# Mutating a nanobody against a DUF2147 domain-containing protein

The target is a DUF2147 domain-containing protein from Pseudomonadota.

Target sequence: MACTKTLVIAISAALLAAPPAFAQGAGEPTGVWLTQSGDARVKVSKCGGGICGVIVGLKEPIDQATGKPQVDDKNPDPALKKRPMIGLPLFSGMQPASPNKWSGQIYNADDGSSYASTVSLAGPDTLRVEGCVGALCGGENWTRVGR

Starting nanobody, numbered sequentially along the chain: EVQLVESGGGVVQPGGSLRLSCAASGFPLGLYYLYWYRQAAGIERELIASIGLNGKTDYVKSVKGRFTISRDNSENTMYLQMNSLRAEDTGLYYCAKSTSEFPIPVKEPDEDLLYWGQGTLVTVSS

Backbone model:
């Protein structure tokens, strides 16, 4: 008096194949960028939750009139006029504004002024740098030349 | 369409004055670095004056104190006021602009990277 029923459990192996994850080939703002004119190489790095940009190379590192390294001689502050162009901060902590876009101030050494600016990745090797002079806004594209 | 058109050249006596104009169309002047160059016969073209984004001006020694570069954004025109003219000021005068909007340059531009007007002739003779 024992009826042994063998229960056959059909195991449905629903293997959910994960869709192939597209690698987000996000470009990074960090690296070394050549200005549109080719006059300068700018190292962009992460700093304080944003990005910083520093001149690390110049097409003409020596002032041909003086025979000495280029300096920040257009700066209105006499204490800053002698600082070298190589190592010069162009922007110091631009903050995230939207995906792939940062905003803050950029320093222009040709006139010694800072301007409201945005920096954005237009592609993995293209950095769009924009600024405003009063109500007029425009910009240029920097090309990646290093990590 | 981008254009730069110089005008105001002519014949003037030594000690006289001329005002050159550079009328721009197709772009706002205020986003660009702007330049005046001159070329005397048999000599390479030379930069003589510049005006930057914030209106800062610069001059070569031979014209400093006699020439004044200026810009009027409402007329989209750059000017060169030329006073106390001398015979050695005779030449073809060109206006030029940077090719990039809001450039982040670090020194004087390569002439090959400028957009040029066609020039206006200034003759200083008695």
């Amino acid at each position: 008096m024992a009826c042994t029923k063998t229960l056959v459990i059909a195991i449905s192996a629903a293997l959910l194949a994960a869709p192939p994850a597209f690698a987000q080939g996000a470009g990074e703002p960090t690296g070394v960028w050549l200005t549109q004119s080719g006059d300068a190489r700018v190292k962009v790095s992460k700093c304080g939750g944003g990005i910083c940009g520093v001149i690390v190379g110049l097409k003409e590192p020596i002032d041909q009139a003086t025979g000495k390294p280029q300096v920040d001689d257009k700066n209105p502050d006499p204490a800053l006029k002698k600082r070298p162009m190589i190592g010069l901060p162009l922007f110091s902590g631009m903050q995230p504004a939207s995906p792939n876009k940062w905003s803050g101030q950029i320093y222009n050494a040709d006139d010694g002024s800072s301007y409201a600016s945005t920096v954005s990745l237009a592609g993995p090797d293209t950095l769009r740098v924009e600024g405003c002079v009063g109500a007029l806004c425009g910009g240029e594209n920097w090309t990646r030349v290093g990590r | 369409e981008v254009q730069l058109v110089e005008s105001g050249g002519g014949v003037v006596q030594p000690g006289g004055s001329l005002r050159l104009s550079c009328a721009a169309s197709g772009f706002p002047l205020g986003l660009y670095y702007l330049y005046w160059y001159r070329q005397a016969a048999g000599i390479e073209r030379e930069l003589i004056a510049s005006i930057g984004l914030n209106g800062k001006t610069d001059y070569v020694k031979s014209v400093k104190g006699r020439f004044t570069i200026s810009r009027d954004n409402s007329e989209n025109t750059m000017y060169l006021q030329m006073n106390s003219l001398r015979a050695e000021d005779t030449g073809l005068y060109y206006c030029a602009k940077s090719t990039s909007e809001f450039p982040i340059p670090v020194k004087e531009p390569d002439e090959d990277l400028l957009y040029w007007g066609q020039g206006t002739l200034v003759t200083v003779s008695s």

None of these binders has been made or assayed, so every structure and binding effect is a prediction.

## 1. G30D/S100G

Binder G30 in CDR1 only grazes target V133 and L136, while S100 in CDR3 hydrogen-bonds to target Q36. The pair is predicted to be strongly deleterious, and the starting design remains the baseline. No reliable complex emerges. A charge beside nonpolar residues or a looser CDR3 could be responsible.

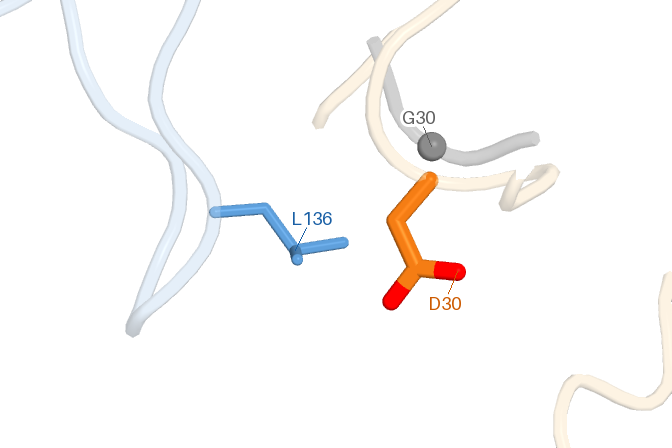
G30D near target L136, with the old residue in gray, the new one in orange and the target in blue. Throughout, dashed lines are the polar contacts of just the one model drawn; the text goes by what most predictions agree on, which may be fewer bonds.

## 2. L31H/Y33L

In CDR1, L31 rests against target L136 and C137, and Y33 hydrogen-bonds to target N108 and contacts target D110. The predicted effect is strongly deleterious. The candidate cannot be placed with confidence, possibly because it puts a polar group on a hydrophobic patch while removing a hydrogen-bonding group from a polar one.

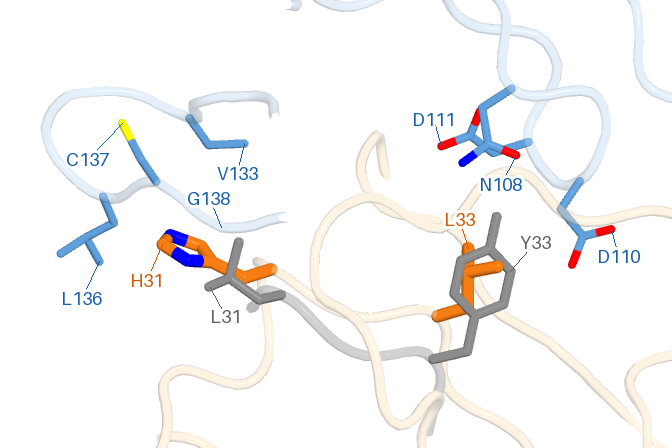
L31H/Y33L with target N108, D110, L136 and C137.

## 3. V106L

V106 in CDR3 sits among target D39, A40, L58 and M85. Leucine is predicted to be neutral, so the baseline keeps valine. L106 trades that packing for a hydrogen bond from its backbone to target D110, suggesting that valine's particular fit is dispensable.

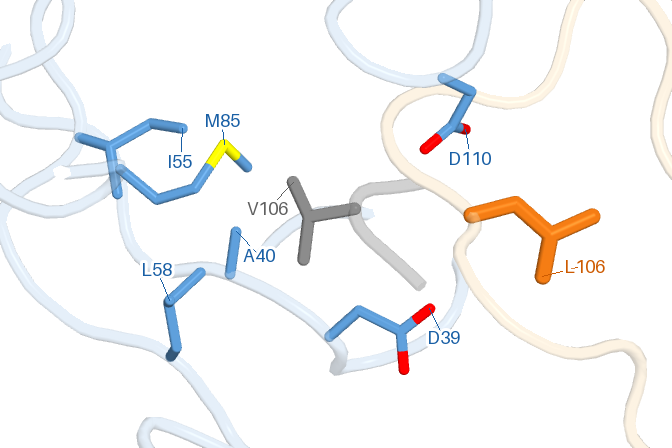
V106L with target D39, A40, L58, M85 and D110.

## 4. F102H

The ring of F102 in CDR3 lies against target I106, Y115, G131 and V133. This mutation is predicted to be deleterious. Its binding mode is uncertain, but a smaller, more polar ring probably suits this largely nonpolar surface less well.

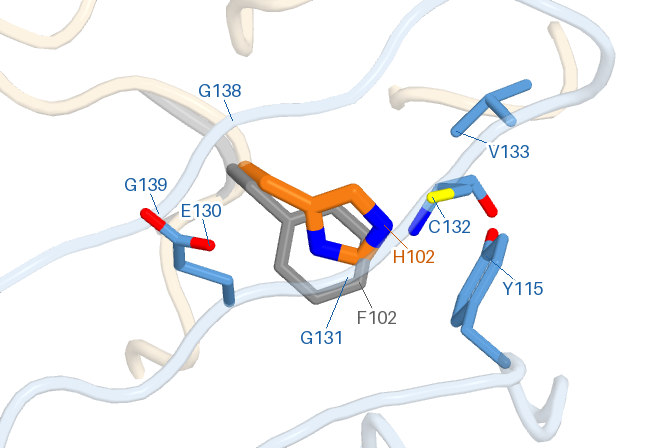
F102H beside target Y115, G131 and V133.

## 5. L53F/F102Y

L53 in CDR2 touches target V133, part of the patch that binder F102 covers. Together, the mutations are predicted to be deleterious. There is no dependable structure to inspect. Both add bulk, so crowding is plausible, as is a cost for burying the tyrosine hydroxyl.

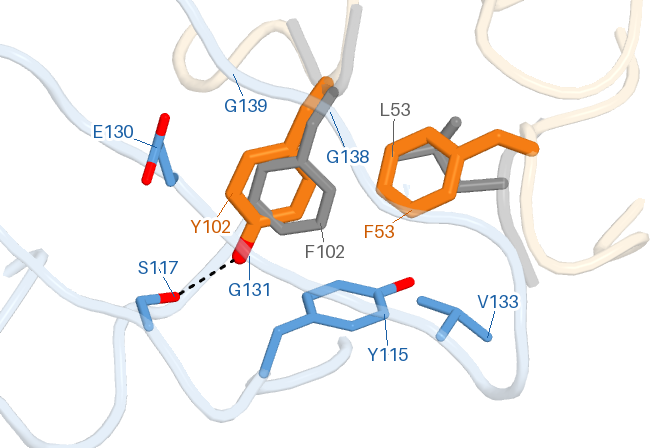
L53F/F102Y around target Y115, E130, G131 and V133.

## 6. L53F/N54D

Binder L53 contacts target V133, and its CDR2 neighbor N54 lies against target D111 and hydrogen-bonds to target S113. This candidate is predicted to be strongly deleterious. It yields no trustworthy pose. The new aspartate may repel target D111, though its effect cannot be separated from that of L53F.

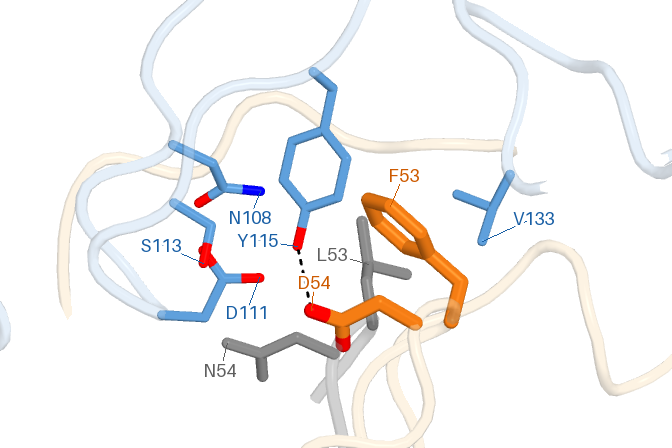
L53F/N54D with target D111, S113, Y115 and V133.

## 7. P105V

P105 in CDR3 leans on target D110. Valine is predicted to be strongly beneficial, and this candidate becomes the baseline.

V105 packs against target A40, and its backbone hydrogen-bonds to target D110. Proline has no amide hydrogen and restricts the backbone, so replacing it probably both supplies a donor and lets the loop settle differently. Binder S100 switches from target Q36 to E140, binder E101 bonds to the backbone of target G139, and binder L31 reaches target V133. Meanwhile, binder V106 leaves target D39 and M85.

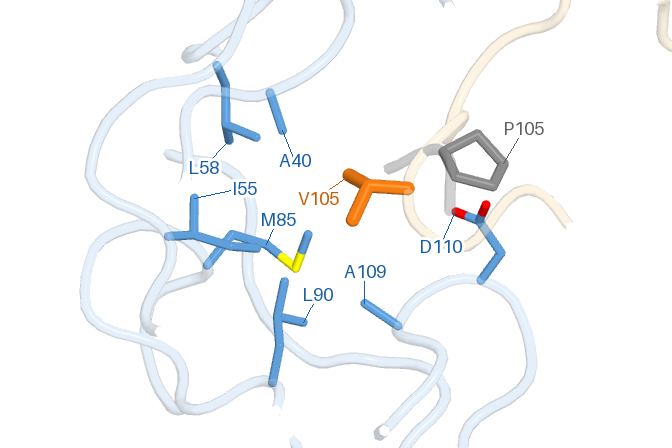
P105V with target A40, I55, L58 and D110.

## 8. Y33K/V106N

Binder Y33 now hydrogen-bonds to target N108 and D110, and the backbone of binder V106 bonds to that same aspartate. The pair is predicted to be beneficial, and both mutations join P105V in the baseline.

K33 forms a salt bridge with target D110, while N106 retains the backbone bond. Binder V105 loses its bond to target D110, but binder I104 gains a backbone-to-backbone bond there, and binder E108 meets target Q64. The charge pairing is a plausible explanation, although neither mutation is tried alone.

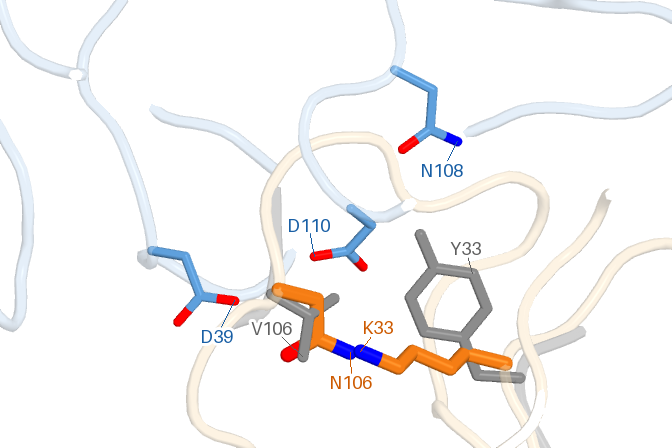
Y33K/V106N beside target D39, N108 and D110.

## 9. L53I/K107L

Binder L53 rests on target V133. K107 in CDR3 forms a salt bridge with target D73, bonds to the backbone of target V71 and touches target M85. The combined effect is predicted to be deleterious.

I53 contacts target Y115 and V133. L107 lies against target L58, Q70 and M85, with a backbone bond to target D39. Binder N54 loses its backbone bond to target Y115, so the cost could come from a disturbed CDR2 or from the missing salt bridge.

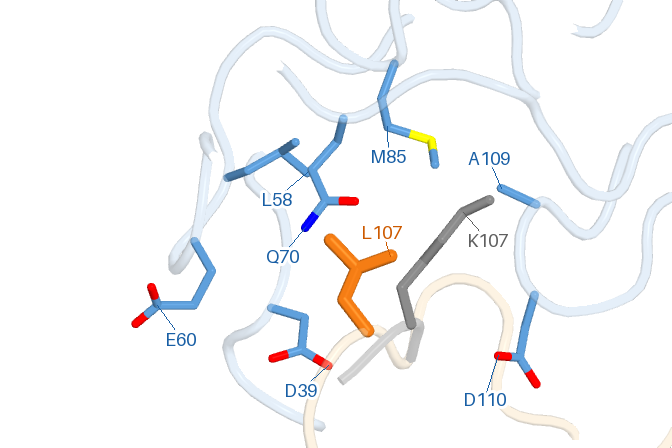
K107L with target D39, L58, Q70 and M85.

## 10. K107L

This candidate changes only binder K107, the partner of target V71, D73 and M85. The mutation is predicted to be neutral and is not carried forward. L107 settles against target L58, which may offset the lost polar contacts. The previous candidate's decline therefore points to L53I, alone or in combination, perhaps because a β-branched side chain fits poorly there.

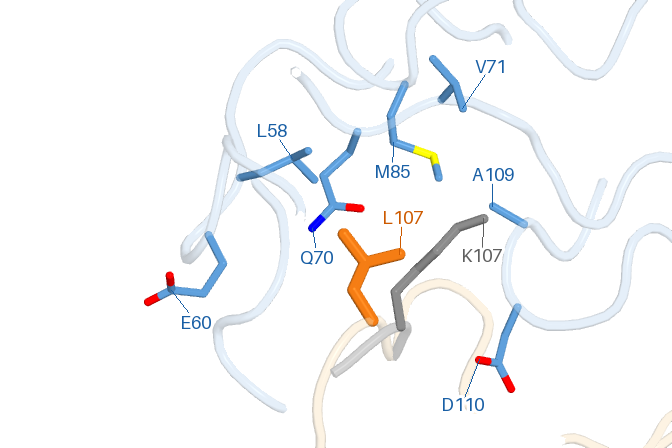
K107L near target L58, V71 and M85.

## 11. N106L

Binder N106 engages target D110 through its own backbone. The predicted effect of leucine is neutral, and asparagine stays. L106 only brushes target D39 and D110, while binder V105 gains contact with target I55. As with V106L, side-chain identity seems to matter little here, which hints that Y33K drove the gain in candidate 8.

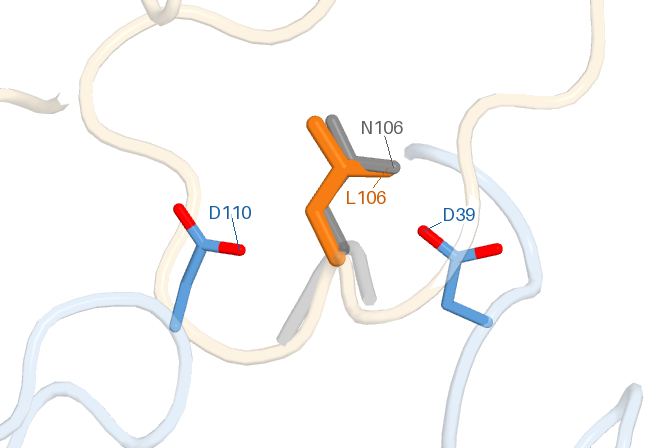
N106L next to target D39 and D110.

## 12. E108K

E108 in CDR3 touches target Q64 and bonds to its backbone, but also lies near the like charges of target E60 and D63. Reversing the charge is predicted to be deleterious. K108 contacts target E60 without forming a salt bridge, and its backbone bonds to target D39. Losing the hold on target Q64 may outweigh any relief from repulsion.

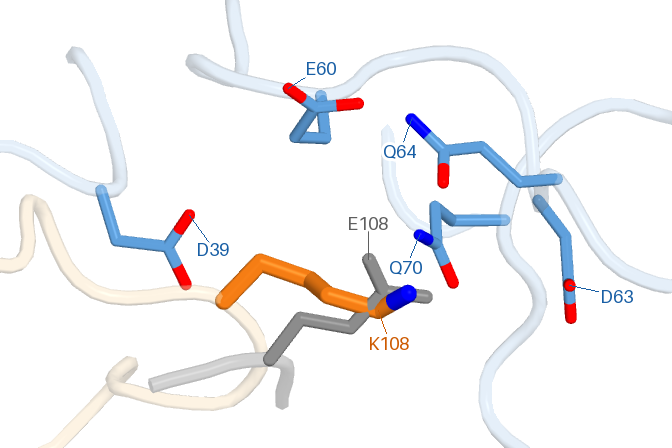
E108K among target D39, E60, D63 and Q64.

## 13. I104Y

I104 in CDR3 nestles against target I106, N108 and W142, with backbone-to-backbone bonds to target A109 and D110. Tyrosine is predicted to be deleterious. Y104 keeps those bonds, reaches target E140 and hydrogen-bonds to the backbone of target V129, but leaves target W142. Binder F102 also loses target I106. The larger, more polar side chain may fit this pocket poorly despite its new contacts.

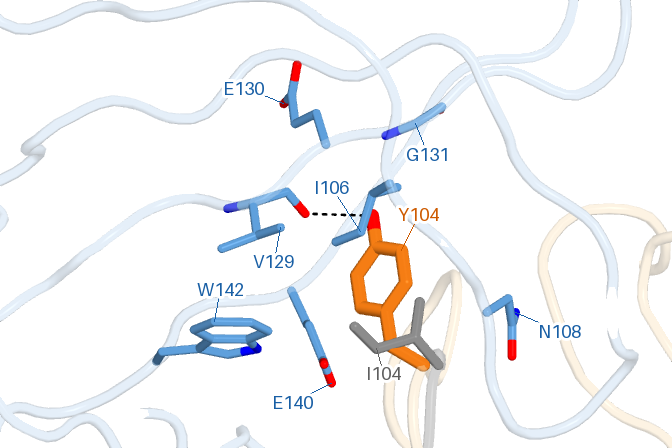
I104Y with target I106, V129, E140 and W142.

## 14. L31F/F102W

Binder L31 covers target L136 and C137, and binder F102 spans target I106, Y115, E130, G131 and V133. Enlarging both is predicted to be strongly deleterious.

F31 retains only target L136. W102 shifts from target I106, E130 and V133 toward G138 and G139, and binder P28 loses target L136. The bigger rings probably disrupt a close hydrophobic fit, though the share due to each is unknown.

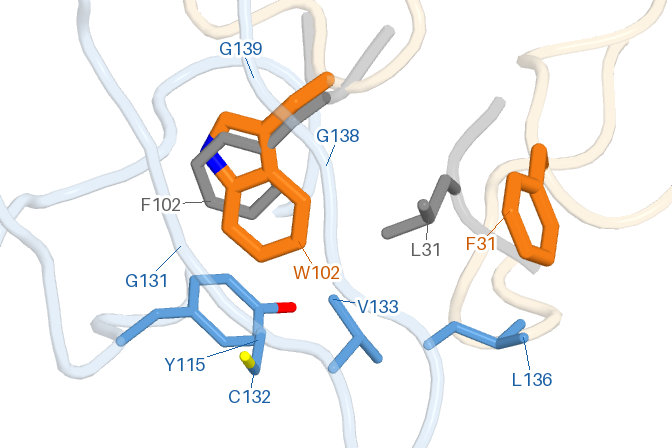
L31F/F102W with target Y115, V133, L136, G138 and G139.

## 15. S100T/I104L

Binder S100 hydrogen-bonds to target E140, and binder I104 occupies the pocket at target I106, N108 and W142. This candidate is predicted to be neutral, leaving the baseline unchanged.

T100 rests against target Q36. L104 keeps the backbone bonds and the packing with target I106 and N108. As with I104Y, contact with target W142 disappears and binder F102 leaves target I106, so tyrosine's bulk or polarity is a likelier cause of its penalty than those losses.

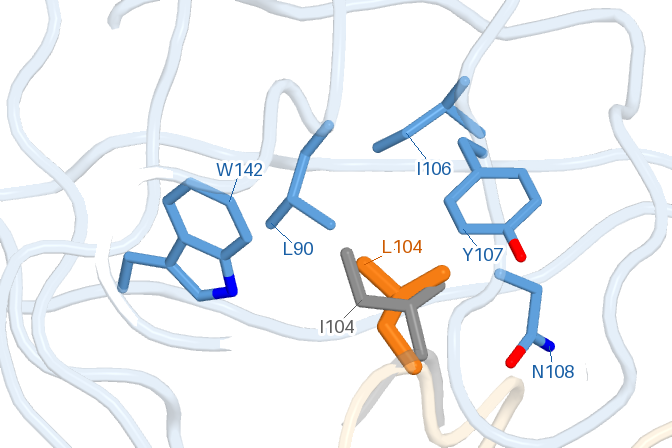
I104L with target L90, I106, N108 and W142.

## The final design and what the predictions favor

The best design is candidate 8, carrying Y33K/P105V/V106N. Its interface is modelled with confidence, and the mutations together are predicted to be strongly beneficial relative to the start.

Final sequence: EVQLVESGGGVVQPGGSLRLSCAASGFPLGLYKLYWYRQAAGIERELIASIGLNGKTDYVKSVKGRFTISRDNSENTMYLQMNSLRAEDTGLYYCAKSTSEFPIVNKEPDEDLLYWGQGTLVTVSS

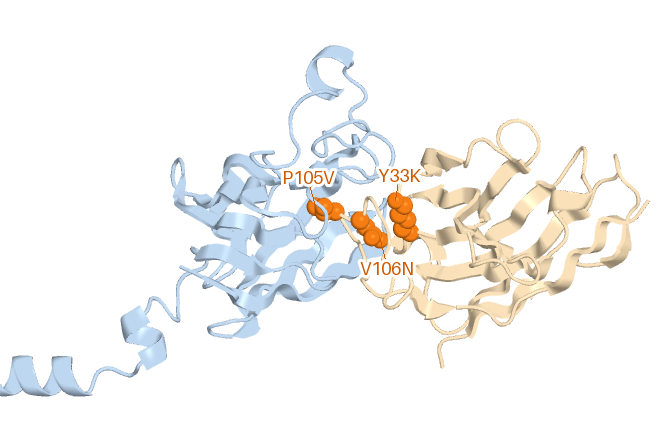
The final complex, with the target in pale blue, the binder in pale orange and the Y33K/P105V/V106N side chains as orange spheres.

The predictions favor a CDR3 whose backbone can hydrogen-bond along target N108, A109 and D110. Valine in place of proline at binder position 105, beside target A40, is the clearest single gain. Lysine at binder position 33 complements target D110, although its benefit is seen only together with V106N.

The target's nonpolar surface favors closely fitting hydrophobic side chains on the binder: leucine at 31 against target L136 and C137, leucine at 53 against target V133, phenylalanine at 102 against target Y115 and V133, and isoleucine or leucine at 104 against target I106. Among the binder's polar residues, E108 is preferred to lysine near target Q64, and uncharged N54 appears worth keeping beside target D111. Binder positions 106 and 107 tolerate leucine, and position 100 accepts threonine alongside I104L.

The predictions disfavor histidine at binder position 102 and tyrosine at 104. Evidence from paired mutations also cautions against larger rings at 102, aromatic residues at 31 or 53, isoleucine at 53, aspartate at 30 or 54, and glycine at 100.